Target, a Salvia 3'-5' exonuclease domain-containing protein (possibly one domain of it): MTTTIFHIPCDSRVVRTTVTSVPSVARGWVHCIHRCGAYRRGRLVAGLGVQWVSGQAATLQLCVGSRCLIFQLHHADHCPDVLRGFLLDSNVILVALWDRGVAGMLMNSPHALQVGWLVDVRMAAHQLRGCDRGATMGQLAEEILGIHGMTKDEAVGCSDWEDEELTWEQVQYACHDVLLAYLMALELRFWPE

Starting binder, a nanobody: QVQLVESGGGLVQAGGSLRLSCAASGRTFDIIAMAWFRRAPGKEREFVAAINWKSGSTYYTDSVKGRFTISRDHAKNTVSLQMNSLRPEDTAVYYCAADEEGGDPLGDSFSWGQGTRVTVSA

Modelled complex:
């Protein structure tokens, strides 16, 4: 079980991305988020993503601000209680670009993870801005955020997410997915006040 | 907080080389990574290169791969950027940045230097 920190650039931002299968590291990540002002004020937006192999979740990604966690579910002995609580927390709006089946996949994983409030940003973009339902991540990033060049590499998306050591390309792929969902949600502000 | 001081900027002709240096002082034990960013005239600041402080793993934006090399010296608490085969489009103010433990997740996680100017003439 290992922990690696990557600094993933996206546009003018750099995201500190913690890749780990160590439960105590994931616990520490969540505790850090609990200290931020948005959480204390009772409403936090967090990007959520999952990468899988053969229909089974291999990694769980979370993004808040300039911080990303990639928790390697496949290699983790257990999921810490504070992370389980974070996923169910009514003060947290989980947002994803592609949420189809993600909640089911997490529940059916060996850790049996439940999610509370999960919103599909692509559907929100369609409803609020008239964006094409078939728009790619890169198209939505341009249209909603003004960020260019955000294309997904299908070879990376179809790579082995059960590898113990993820490549830079895999980490960037997973980080961009949840960062862009996070940023789009902040721009759209689609949740009730 | 860590203080960062850049040096090594200047005027150079296209095809030439420069080496930028950034010295860190203060609470340097908390450094997780160091990076270089640049701001070209009329443009937003963009990422150039980063190095993980412990592992030494390096990352580069596509436009500088193969031309720029980032390195670290733990004894001196410095990060350097060797810039080869310089082009006019590399003209910018170059900023050193450090990522430290304890940063605000919702805020800017980097401590920043004042910048050093690089001008590449045709």
């Amino acid at each position: 079980m290992t922990t690696t920190i990557f600094h993933i650039p996206c546009d003018s931002r750099v995201v500190r991305t913690t890749v780990t299968s160590v439960p105590s590291v994931a616990r520490g990540w969540v505790h850090c988020i609990h200290r931020c002002g948005a959480y204390r004020r009772g409403r936090l937006v967090a990007g959520l993503g999952v990468q899988w192999v053969s229909g089974q979740a291999a990694t769980l990604q979370l993004c808040v601000g300039s911080r990303c966690l990639i928790f390697q579910l496949h290699h983790a002995d257990h999921c810490p209680d504070v992370l389980r609580g974070f996923l169910l927390d009514s003060n947290v709006i989980l947002v994803a670009l592609w949420d189809r089946g993600v909640a089911g996949m997490l529940m059916n994983s060996p850790h049996a993870l439940q999610v509370g409030w999960l919103v599909d940003v692509r559907m929100a973009a369609h409803q609020l801005r008239g964006c094409d339902r078939g728009a790619t991540m890169g198209q939505l990033a341009e249209e909603i955020l003004g960020i260019h060049g955000m294309t997904k590499d299908e070879a990376v998306g179809c790579s082995d997410w059960e590898d113990e050591e993820l490549t830079w390309e895999q980490v960037q792929y997973a980080c961009h997915d949840v960062l862009l969902a996070y940023l789009m949600a902040l721009e759209l502000r689609f949740w009730p006040e | 907080q860590v203080q960062l001081v850049e040096s090594g900027g200047g005027l150079v002709q296209a095809g030439g080389s420069l080496r930028l240096s950034c010295a860190a002082s203060g609470r340097t034990f908390d450094i997780i990574a160091m990076a270089w960013f640049r701001r070209a005239p009329g443009k937003e600041r963009e990422f150039v290169a980063a190095i993980n402080w412990k592992s030494g793993s390096t990352y580069y934006t596509d436009s500088v791969k193969g031309r720029f090399t980032i390195s670290r010296d733990h004894a001196k608490n410095t990060v350097s950027l060797q810039m080869n085969s310089l082009r006019p489009e590399d003209t910018a103010v170059y900023y050193c940045a450090a990522d430290e433990e304890g940063g605000d997740p919702l805020g800017d996680s980097f401590s920043w230097g004042q910048g050093t100017r690089v001008t590449v003439s045709a």

The site on the target spans strand residues Ile5, His7, Pro9, Val14, Arg16, Val64 and Arg67, loop residues including Ser12, Cys36 and Ser66, and helical residues including Ile33, Gly37, Ala38 and Trp168. It offers nonpolar patches, positive charges and exposed backbone.

Every structure and outcome here reflects a computational model's view of the interface, and none is a lab result. Numbering is sequential along each chain and follows no antibody scheme. Each mutant is made from the template, the best design so far.

## Mutant 1: Phe110Tyr

The binder's Phe110, in CDR3, rests against target Val14. Introduced into the template, Phe110Tyr produces a predicted loss in binding.

Tyr110 keeps that packing and adds a hydrogen bond to the Val14 backbone. Elsewhere, binder Leu106 reaches target Leu44, while binder Pro105 loses a hydrogen bond to target Ser66. The new bond may not repay this adjustment of the loop. The template stays.

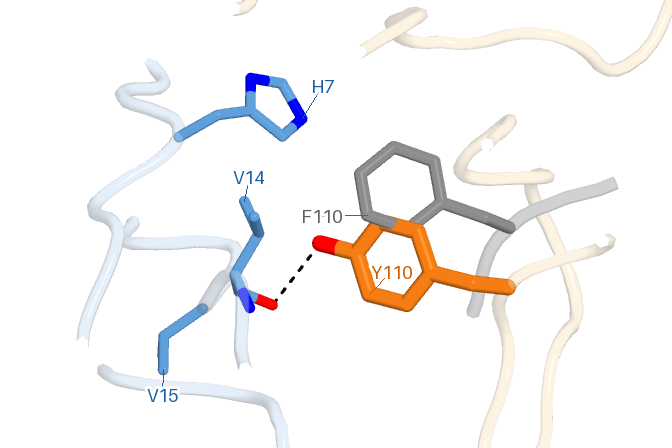
Phe110Tyr beside target His7, Val14 and Val15, with the old side chain gray, the new one orange and target residues blue. Dashes in these pictures mark polar contacts in a single prediction; the description keeps to bonds found in a majority of the models.

## Mutant 2: Glu101Pro, Pro105Ala, Leu106Tyr

In CDR3, Glu101 grazes target Arg16, Pro105 packs against target Ile33 and Arg67 and hydrogen bonds to Ser66, and Leu106 lies on target Cys36 and Ala38. Predicted effect on affinity, all three edits: strongly detrimental.

The binder can no longer be placed with confidence. Moving a proline and enlarging residue 106 could distort the loop, but the edits' effects cannot be separated. None is kept.

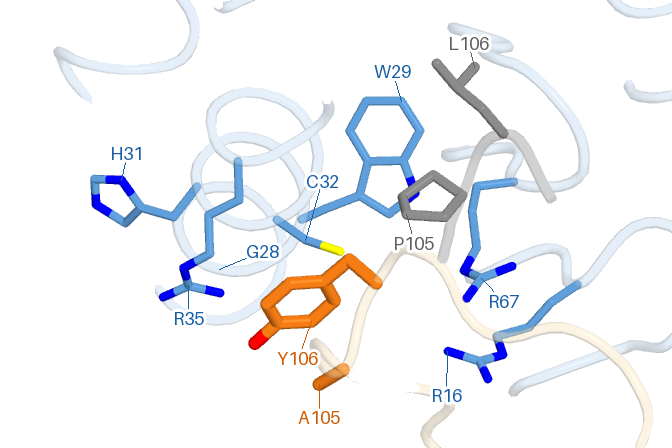
Leu106Tyr and Pro105Ala laid onto the template's pose, with target residues including Trp29, Cys32 and Arg67.

## Mutant 3: Tyr59Leu, Pro105Trp, Phe110Leu

Tyr59, in CDR2, touches target Phe6 and Trp168. Binder Pro105 sits against target Ile33, Ser66 and Arg67, and binder Phe110 against target Val14. Once these edits are introduced, the modelled interaction weakens sharply.

No reliable pose emerges. Tryptophan may be too large for the proline's niche, though either leucine could contribute. The template is unchanged.

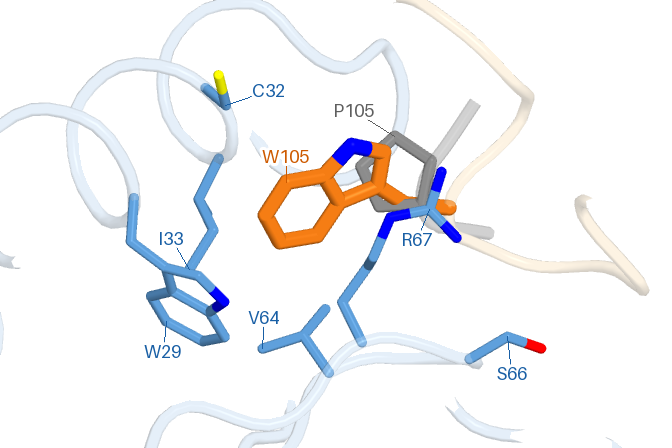
Pro105Trp among target Trp29, Cys32, Ile33, Val64, Ser66 and Arg67.

## Mutant 4: Asp99Glu

Asp99, in CDR3, packs against and hydrogen bonds to target His7, and forms a salt bridge with target Arg16. Introduced into the template, Asp99Glu produces a large loss in predicted binding.

The docking becomes uncertain. Since the charge is conserved, the likely problem is reach: an extra methylene may keep the carboxylate from meeting both partners. Asp99 stays.

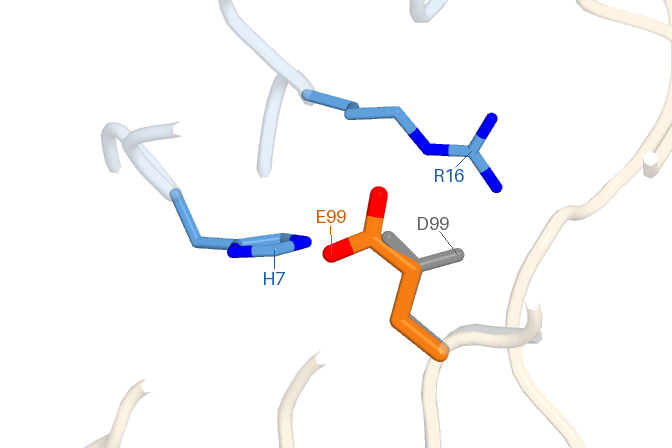
Asp99Glu laid onto the template's pose, beside target His7 and Arg16.

## Mutant 5: Tyr59Pro, Glu100Arg, Phe110Tyr

Binder Tyr59 lies on target Phe6 and Trp168, Glu100 makes a backbone hydrogen bond to target Arg16, and Phe110 covers target Val14. Expected effect on affinity, the three together: strongly beneficial.

Pro59 packs against target His7, Pro9 and Trp168. Arg100 keeps the backbone bond, and Tyr110 only brushes target His7 and Val14. Framework Phe47 gains a backbone-to-backbone bond with target Ser12, binder Leu106 reaches target Val64, and the bond to target Arg67 passes from binder Gly103 to Gly102.

The compact proline may let the binder settle closer to the strand, although this mutant isolates no single edit. All three pass into the new template.

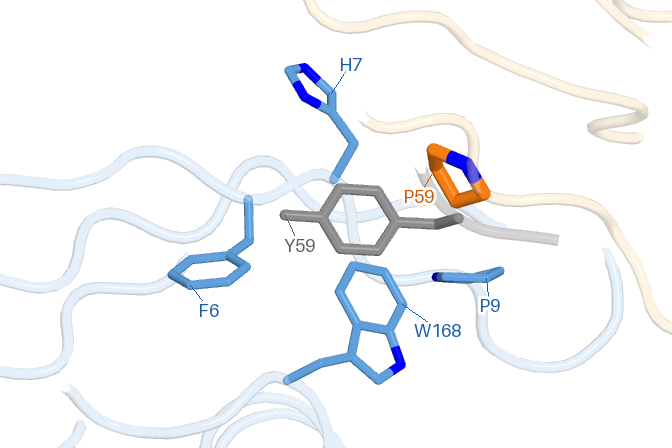
Tyr59Pro with target Phe6, His7, Pro9 and Trp168.

## Mutant 6: Asp99Glu

In the new template, binder Asp99 still links target His7 and Arg16. Once Asp99Glu is introduced, the computed interaction weakens greatly.

Again there is no trustworthy pose. The same result in two backgrounds suggests that side-chain length matters here. The edit is dropped.

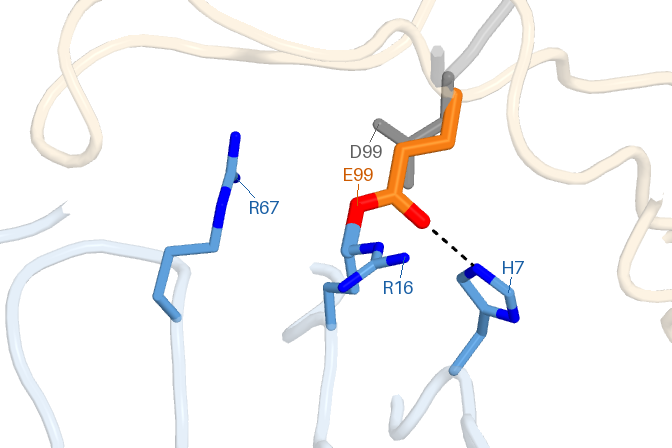
Asp99Glu with target His7, Arg16 and Arg67.

## Mutant 7: Ile32Phe, Pro59Tyr, Arg100Phe

Ile32, in CDR1, touches target Ile5. Binder Pro59 meets target His7, Pro9 and Trp168, and binder Arg100 has its backbone bond to target Arg16. Introduced into the template, these edits produce a large predicted loss in binding.

No dependable contacts can be read. Three added aromatic rings may crowd the interface, with the share of each unknown. The template stands.

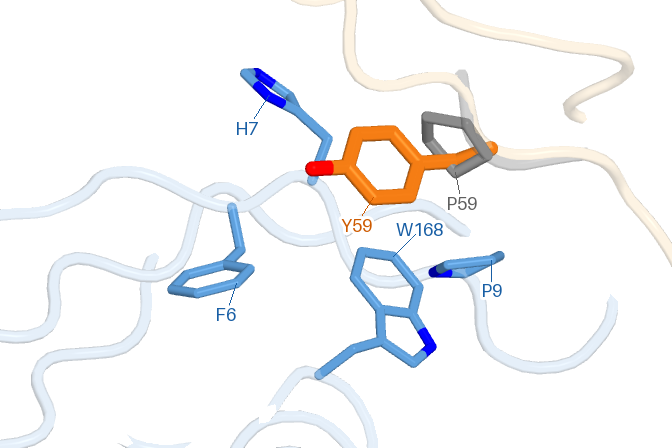
Pro59Tyr laid onto the template's pose, near target Phe6, His7, Pro9 and Trp168.

## Mutant 8: Ile32Leu, Ala33Ile, Leu106Asp

Binder Ile32 and Ala33 rest on target Ile5 and His7 respectively, and binder Leu106 on target Cys36, Ala38 and Val64. Predicted effect on affinity, this combination: strongly detrimental.

The model finds no convincing placement. A carboxylate on a largely nonpolar patch would be costly to desolvate, and the CDR1 edits could also spoil the fit. All are discarded.

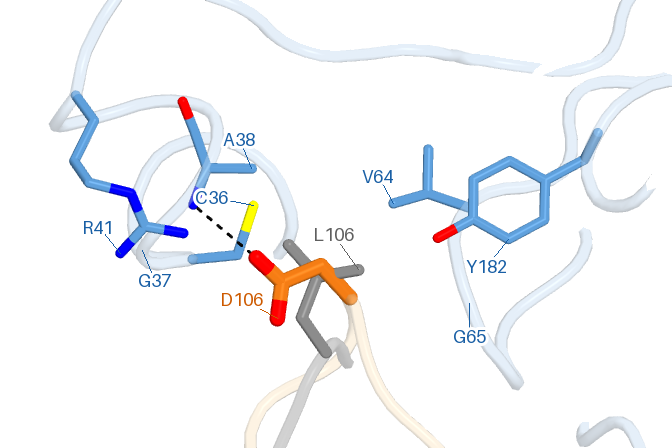
Leu106Asp with target residues including Cys36, Ala38, Arg41 and Val64.

## Mutant 9: Pro59Thr

The ring of binder Pro59 contacts target His7, Pro9 and Trp168. Once Pro59Thr is introduced, the predicted interaction weakens sharply.

Thr59 leaves those partners and merely skims target Thr4 and Phe6, while binder Gly102 loses its bond to target Arg67. Small size alone seems insufficient, so proline's ring shape or backbone restraint probably matters. Pro59 stays.

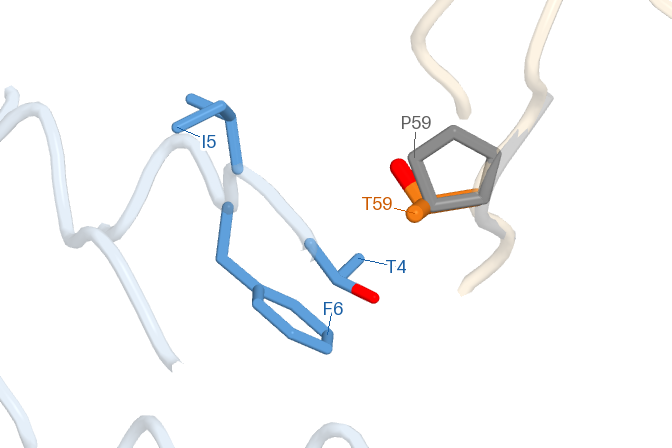
Pro59Thr near target Thr4, Ile5 and Phe6, with the old binder laid onto the new pose.

## Mutant 10: Pro59Leu

Leucine now replaces the proline facing target His7, Pro9 and Trp168. Introduced into the template, Pro59Leu produces a loss in modelled binding.

Leu59 packs against target Phe6 and the binder shifts. Some new contacts form, but CDR1 loses its packing on target Ile5 and His7, and binder Phe47 its bond with target Ser12. A hydrophobic side chain apparently does not suffice to hold the alignment. The template is retained.

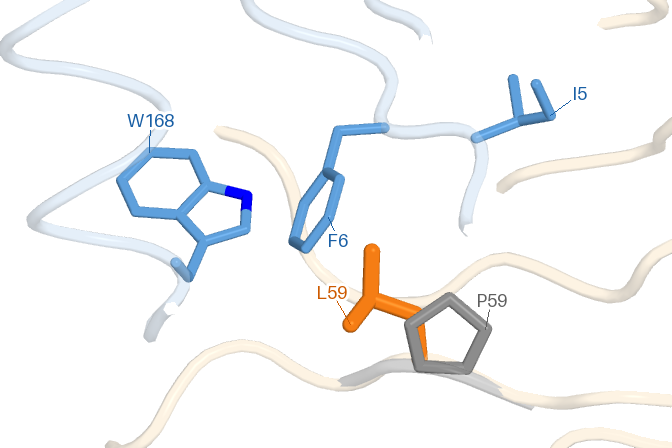
Pro59Leu near target Ile5, Phe6 and Trp168, with the old binder laid onto the new pose.

## Mutant 11: Leu106Thr

Binder Leu106 lies across target Cys36, Ala38 and Val64. Computed effect on affinity, Leu106Thr: beneficial.

Thr106 touches these residues only lightly, along with target Gly65 and Tyr182. Binder Asp104 gains a hydrogen bond to the backbone of target Gly37, while binder Pro105 gives up packing on target Cys32. The shorter side chain may let the loop seat itself for the new bond. This mutant becomes the template.

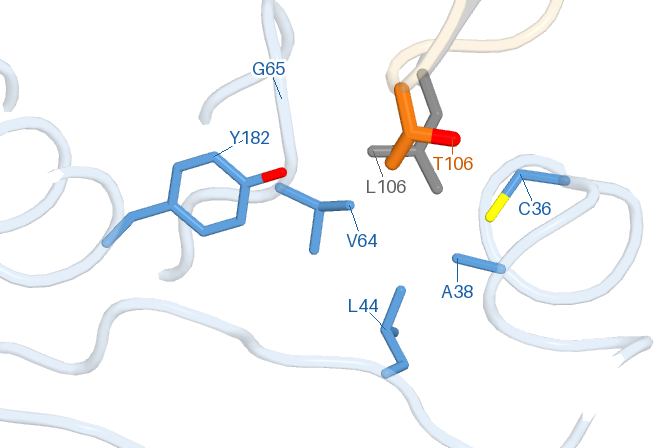
Leu106Thr with target Cys36, Ala38, Leu44, Val64, Gly65 and Tyr182.

## Mutant 12: Ser109Glu

Ser109, in CDR3, makes glancing contact with target Ser66 and Arg67. Once Ser109Glu is introduced, the predicted interaction persists essentially unaltered.

Glu109 hydrogen bonds to Ser66 and forms a salt bridge with Arg67. However, binder Phe37 loses its packing against target Val14, as does binder Pro105 against target Ile33. The gains and losses plausibly cancel. The template keeps Ser109.

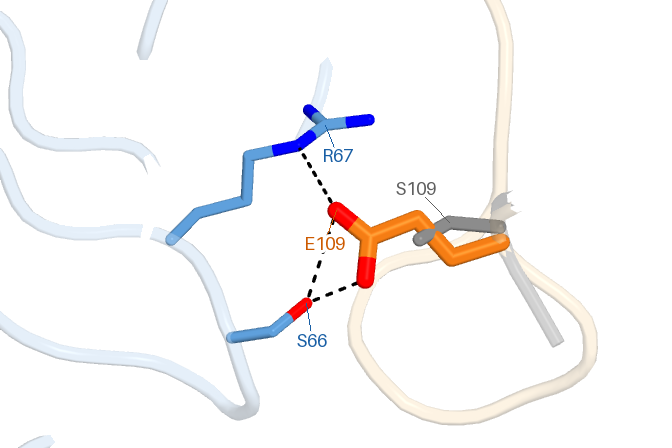
Ser109Glu with target Ser66 and Arg67.

## Mutant 13: Ile32Gln, Arg100Glu, Thr106Val

Binder Ile32 touches target Ile5, Arg100 makes a backbone bond to target Arg16, and Thr106 skims the patch around target Ala38. Introduced into the template, the three edits produce a large loss in expected binding.

Gln32 now lies against target Arg16, Glu100 keeps the backbone bond, and Val106 packs against target Ala38. Framework Glu46 loses its packing and Phe47 its bond at target Ser12, and binder Pro59 loses target His7. A loosened hold on this stretch may explain the result, but no one edit can be blamed. None is carried forward.

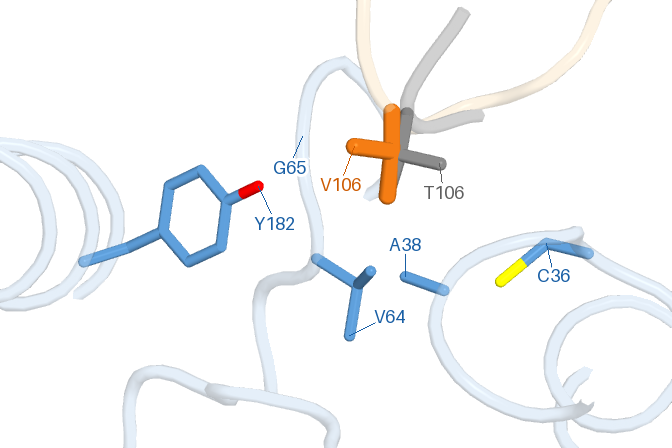
Thr106Val with target Cys36, Ala38, Val64, Gly65 and Tyr182.

## Mutant 14: Pro59Leu

With Thr106 in the template, binder Pro59 still meets target His7, Pro9 and Trp168. Predicted effect on affinity, Pro59Leu: detrimental.

As before, Leu59 moves to target Phe6, the pose shifts, and CDR1 loses its packing on target Ile5 and His7. New contacts from framework Phe37 and Phe47 do not appear to compensate. Proline remains.

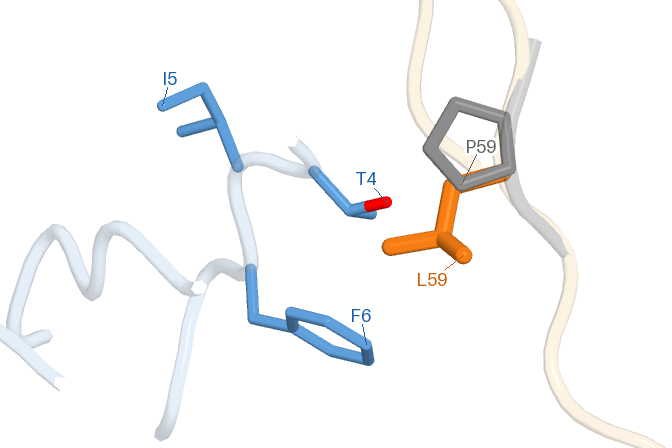
Pro59Leu near target Thr4, Ile5 and Phe6, with the old binder laid onto the new pose.

## Mutant 15: Asn52Asp

Asn52, in CDR2, hydrogen bonds to the backbone of target Ile5. Once Asn52Asp is introduced, the modelled interaction weakens greatly.

Asp52 packs against target Ile5 and His7, hydrogen bonds to His7 and forms a salt bridge with target Arg16. Yet the Ile5 backbone bond is gone, along with CDR1's packing on Ile5 and His7 and the bond from binder Phe47 to target Ser12. Aspartate lacks the amide's hydrogen bond donor, and its charge may pull the binder out of alignment. Asn52 stays.

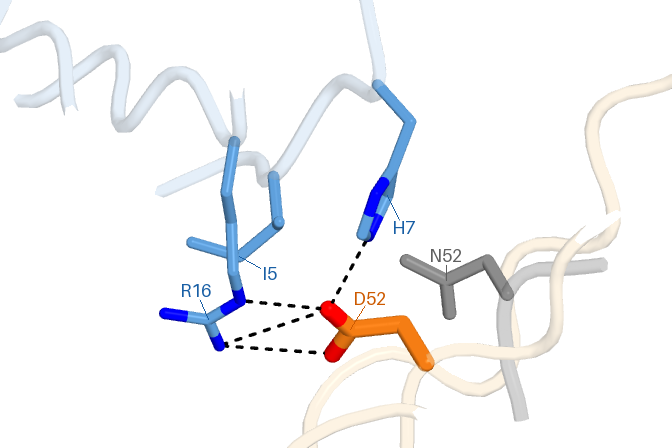
Asn52Asp with target Ile5, His7 and Arg16.

## Mutant 16: Asn52Gln

This edit lengthens the binder amide that bonds to the backbone of target Ile5. Introduced into the template, Asn52Gln produces a large predicted loss in binding.

The pose is too uncertain to interpret. Taken with Asn52Asp, this suggests that the position needs both an amide and a short reach. The template is unchanged.

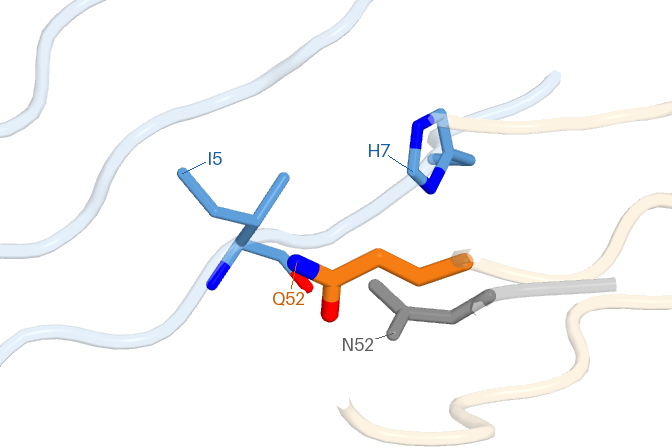
Asn52Gln with target Ile5 and His7.

## Mutant 17: Thr106Gly

Binder Thr106 lightly touches target Cys36, Ala38, Val64, Gly65 and Tyr182. Expected effect on affinity, Thr106Gly: strongly detrimental.

Gly106 still grazes most of that patch, and binder Pro105 and Tyr110 gain some packing. However, binder Asp104 loses its contacts with target Cys36 and Gly37, and binder Gly102 its bond to target Arg67. Glycine's flexibility may leave the loop less able to position these neighbours. Thr106 stays.

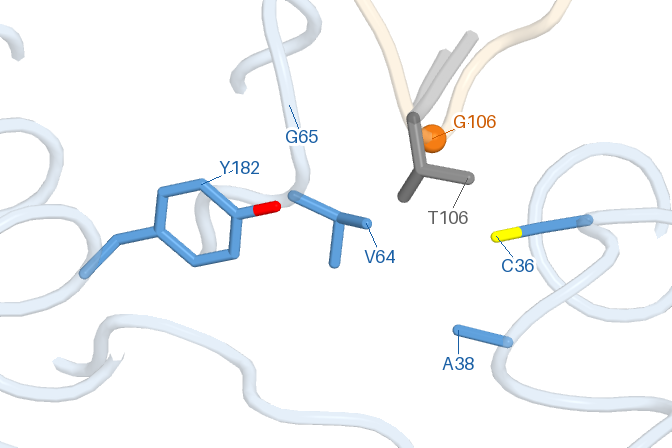
Thr106Gly with target Cys36, Ala38, Val64, Gly65 and Tyr182.

## Final design

The best design is mutant 11, which carries Tyr59Pro, Glu100Arg, Leu106Thr and Phe110Tyr. It is predicted to bind far better than the starting nanobody, and its interface is modelled with confidence.

Final sequence: QVQLVESGGGLVQAGGSLRLSCAASGRTFDIIAMAWFRRAPGKEREFVAAINWKSGSTPYTDSVKGRFTISRDHAKNTVSLQMNSLRPEDTAVYYCAADREGGDPTGDSYSWGQGTRVTVSA

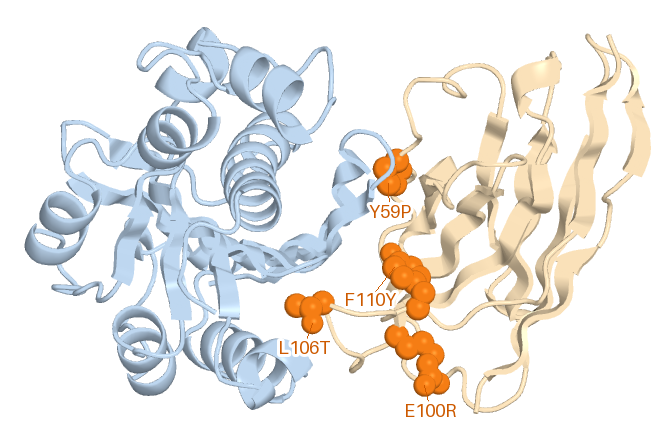
The whole final complex, with the target pale blue, the binder pale orange and the side chains that differ from the start as orange spheres.

## What this target wants

Along the target's N-terminal strands, the predictions favor compact, precisely fitted side chains. Proline at binder position 59 packs against target His7, Pro9 and Trp168, and outperforms threonine and leucine. Asparagine at 52 reaches the backbone of target Ile5, and aspartate at 99 links target His7 and Arg16. Binder Ile32 and Ala33 add nonpolar packing, while framework Phe37, Glu46 and Phe47 cover target Pro9, Ser12 and Val14, though none of these five is edited alone. Binder Arg100 and Tyr110 have no demonstrated benefit of their own.

Around target Cys36 and Arg67, the predictions favor a CDR3 that keeps the hydrogen bonds of Gly102 and Asp104 and the packing of Pro105. A modest side chain at binder position 106 appears to support this, with threonine preferred to both leucine and glycine.

The predictions argue against lengthening binder residues 52 or 99, putting a negative charge at 52, replacing Pro59, or removing the side chain at 106. They also give no reward for a new salt bridge that comes at the cost of existing packing or backbone hydrogen bonds.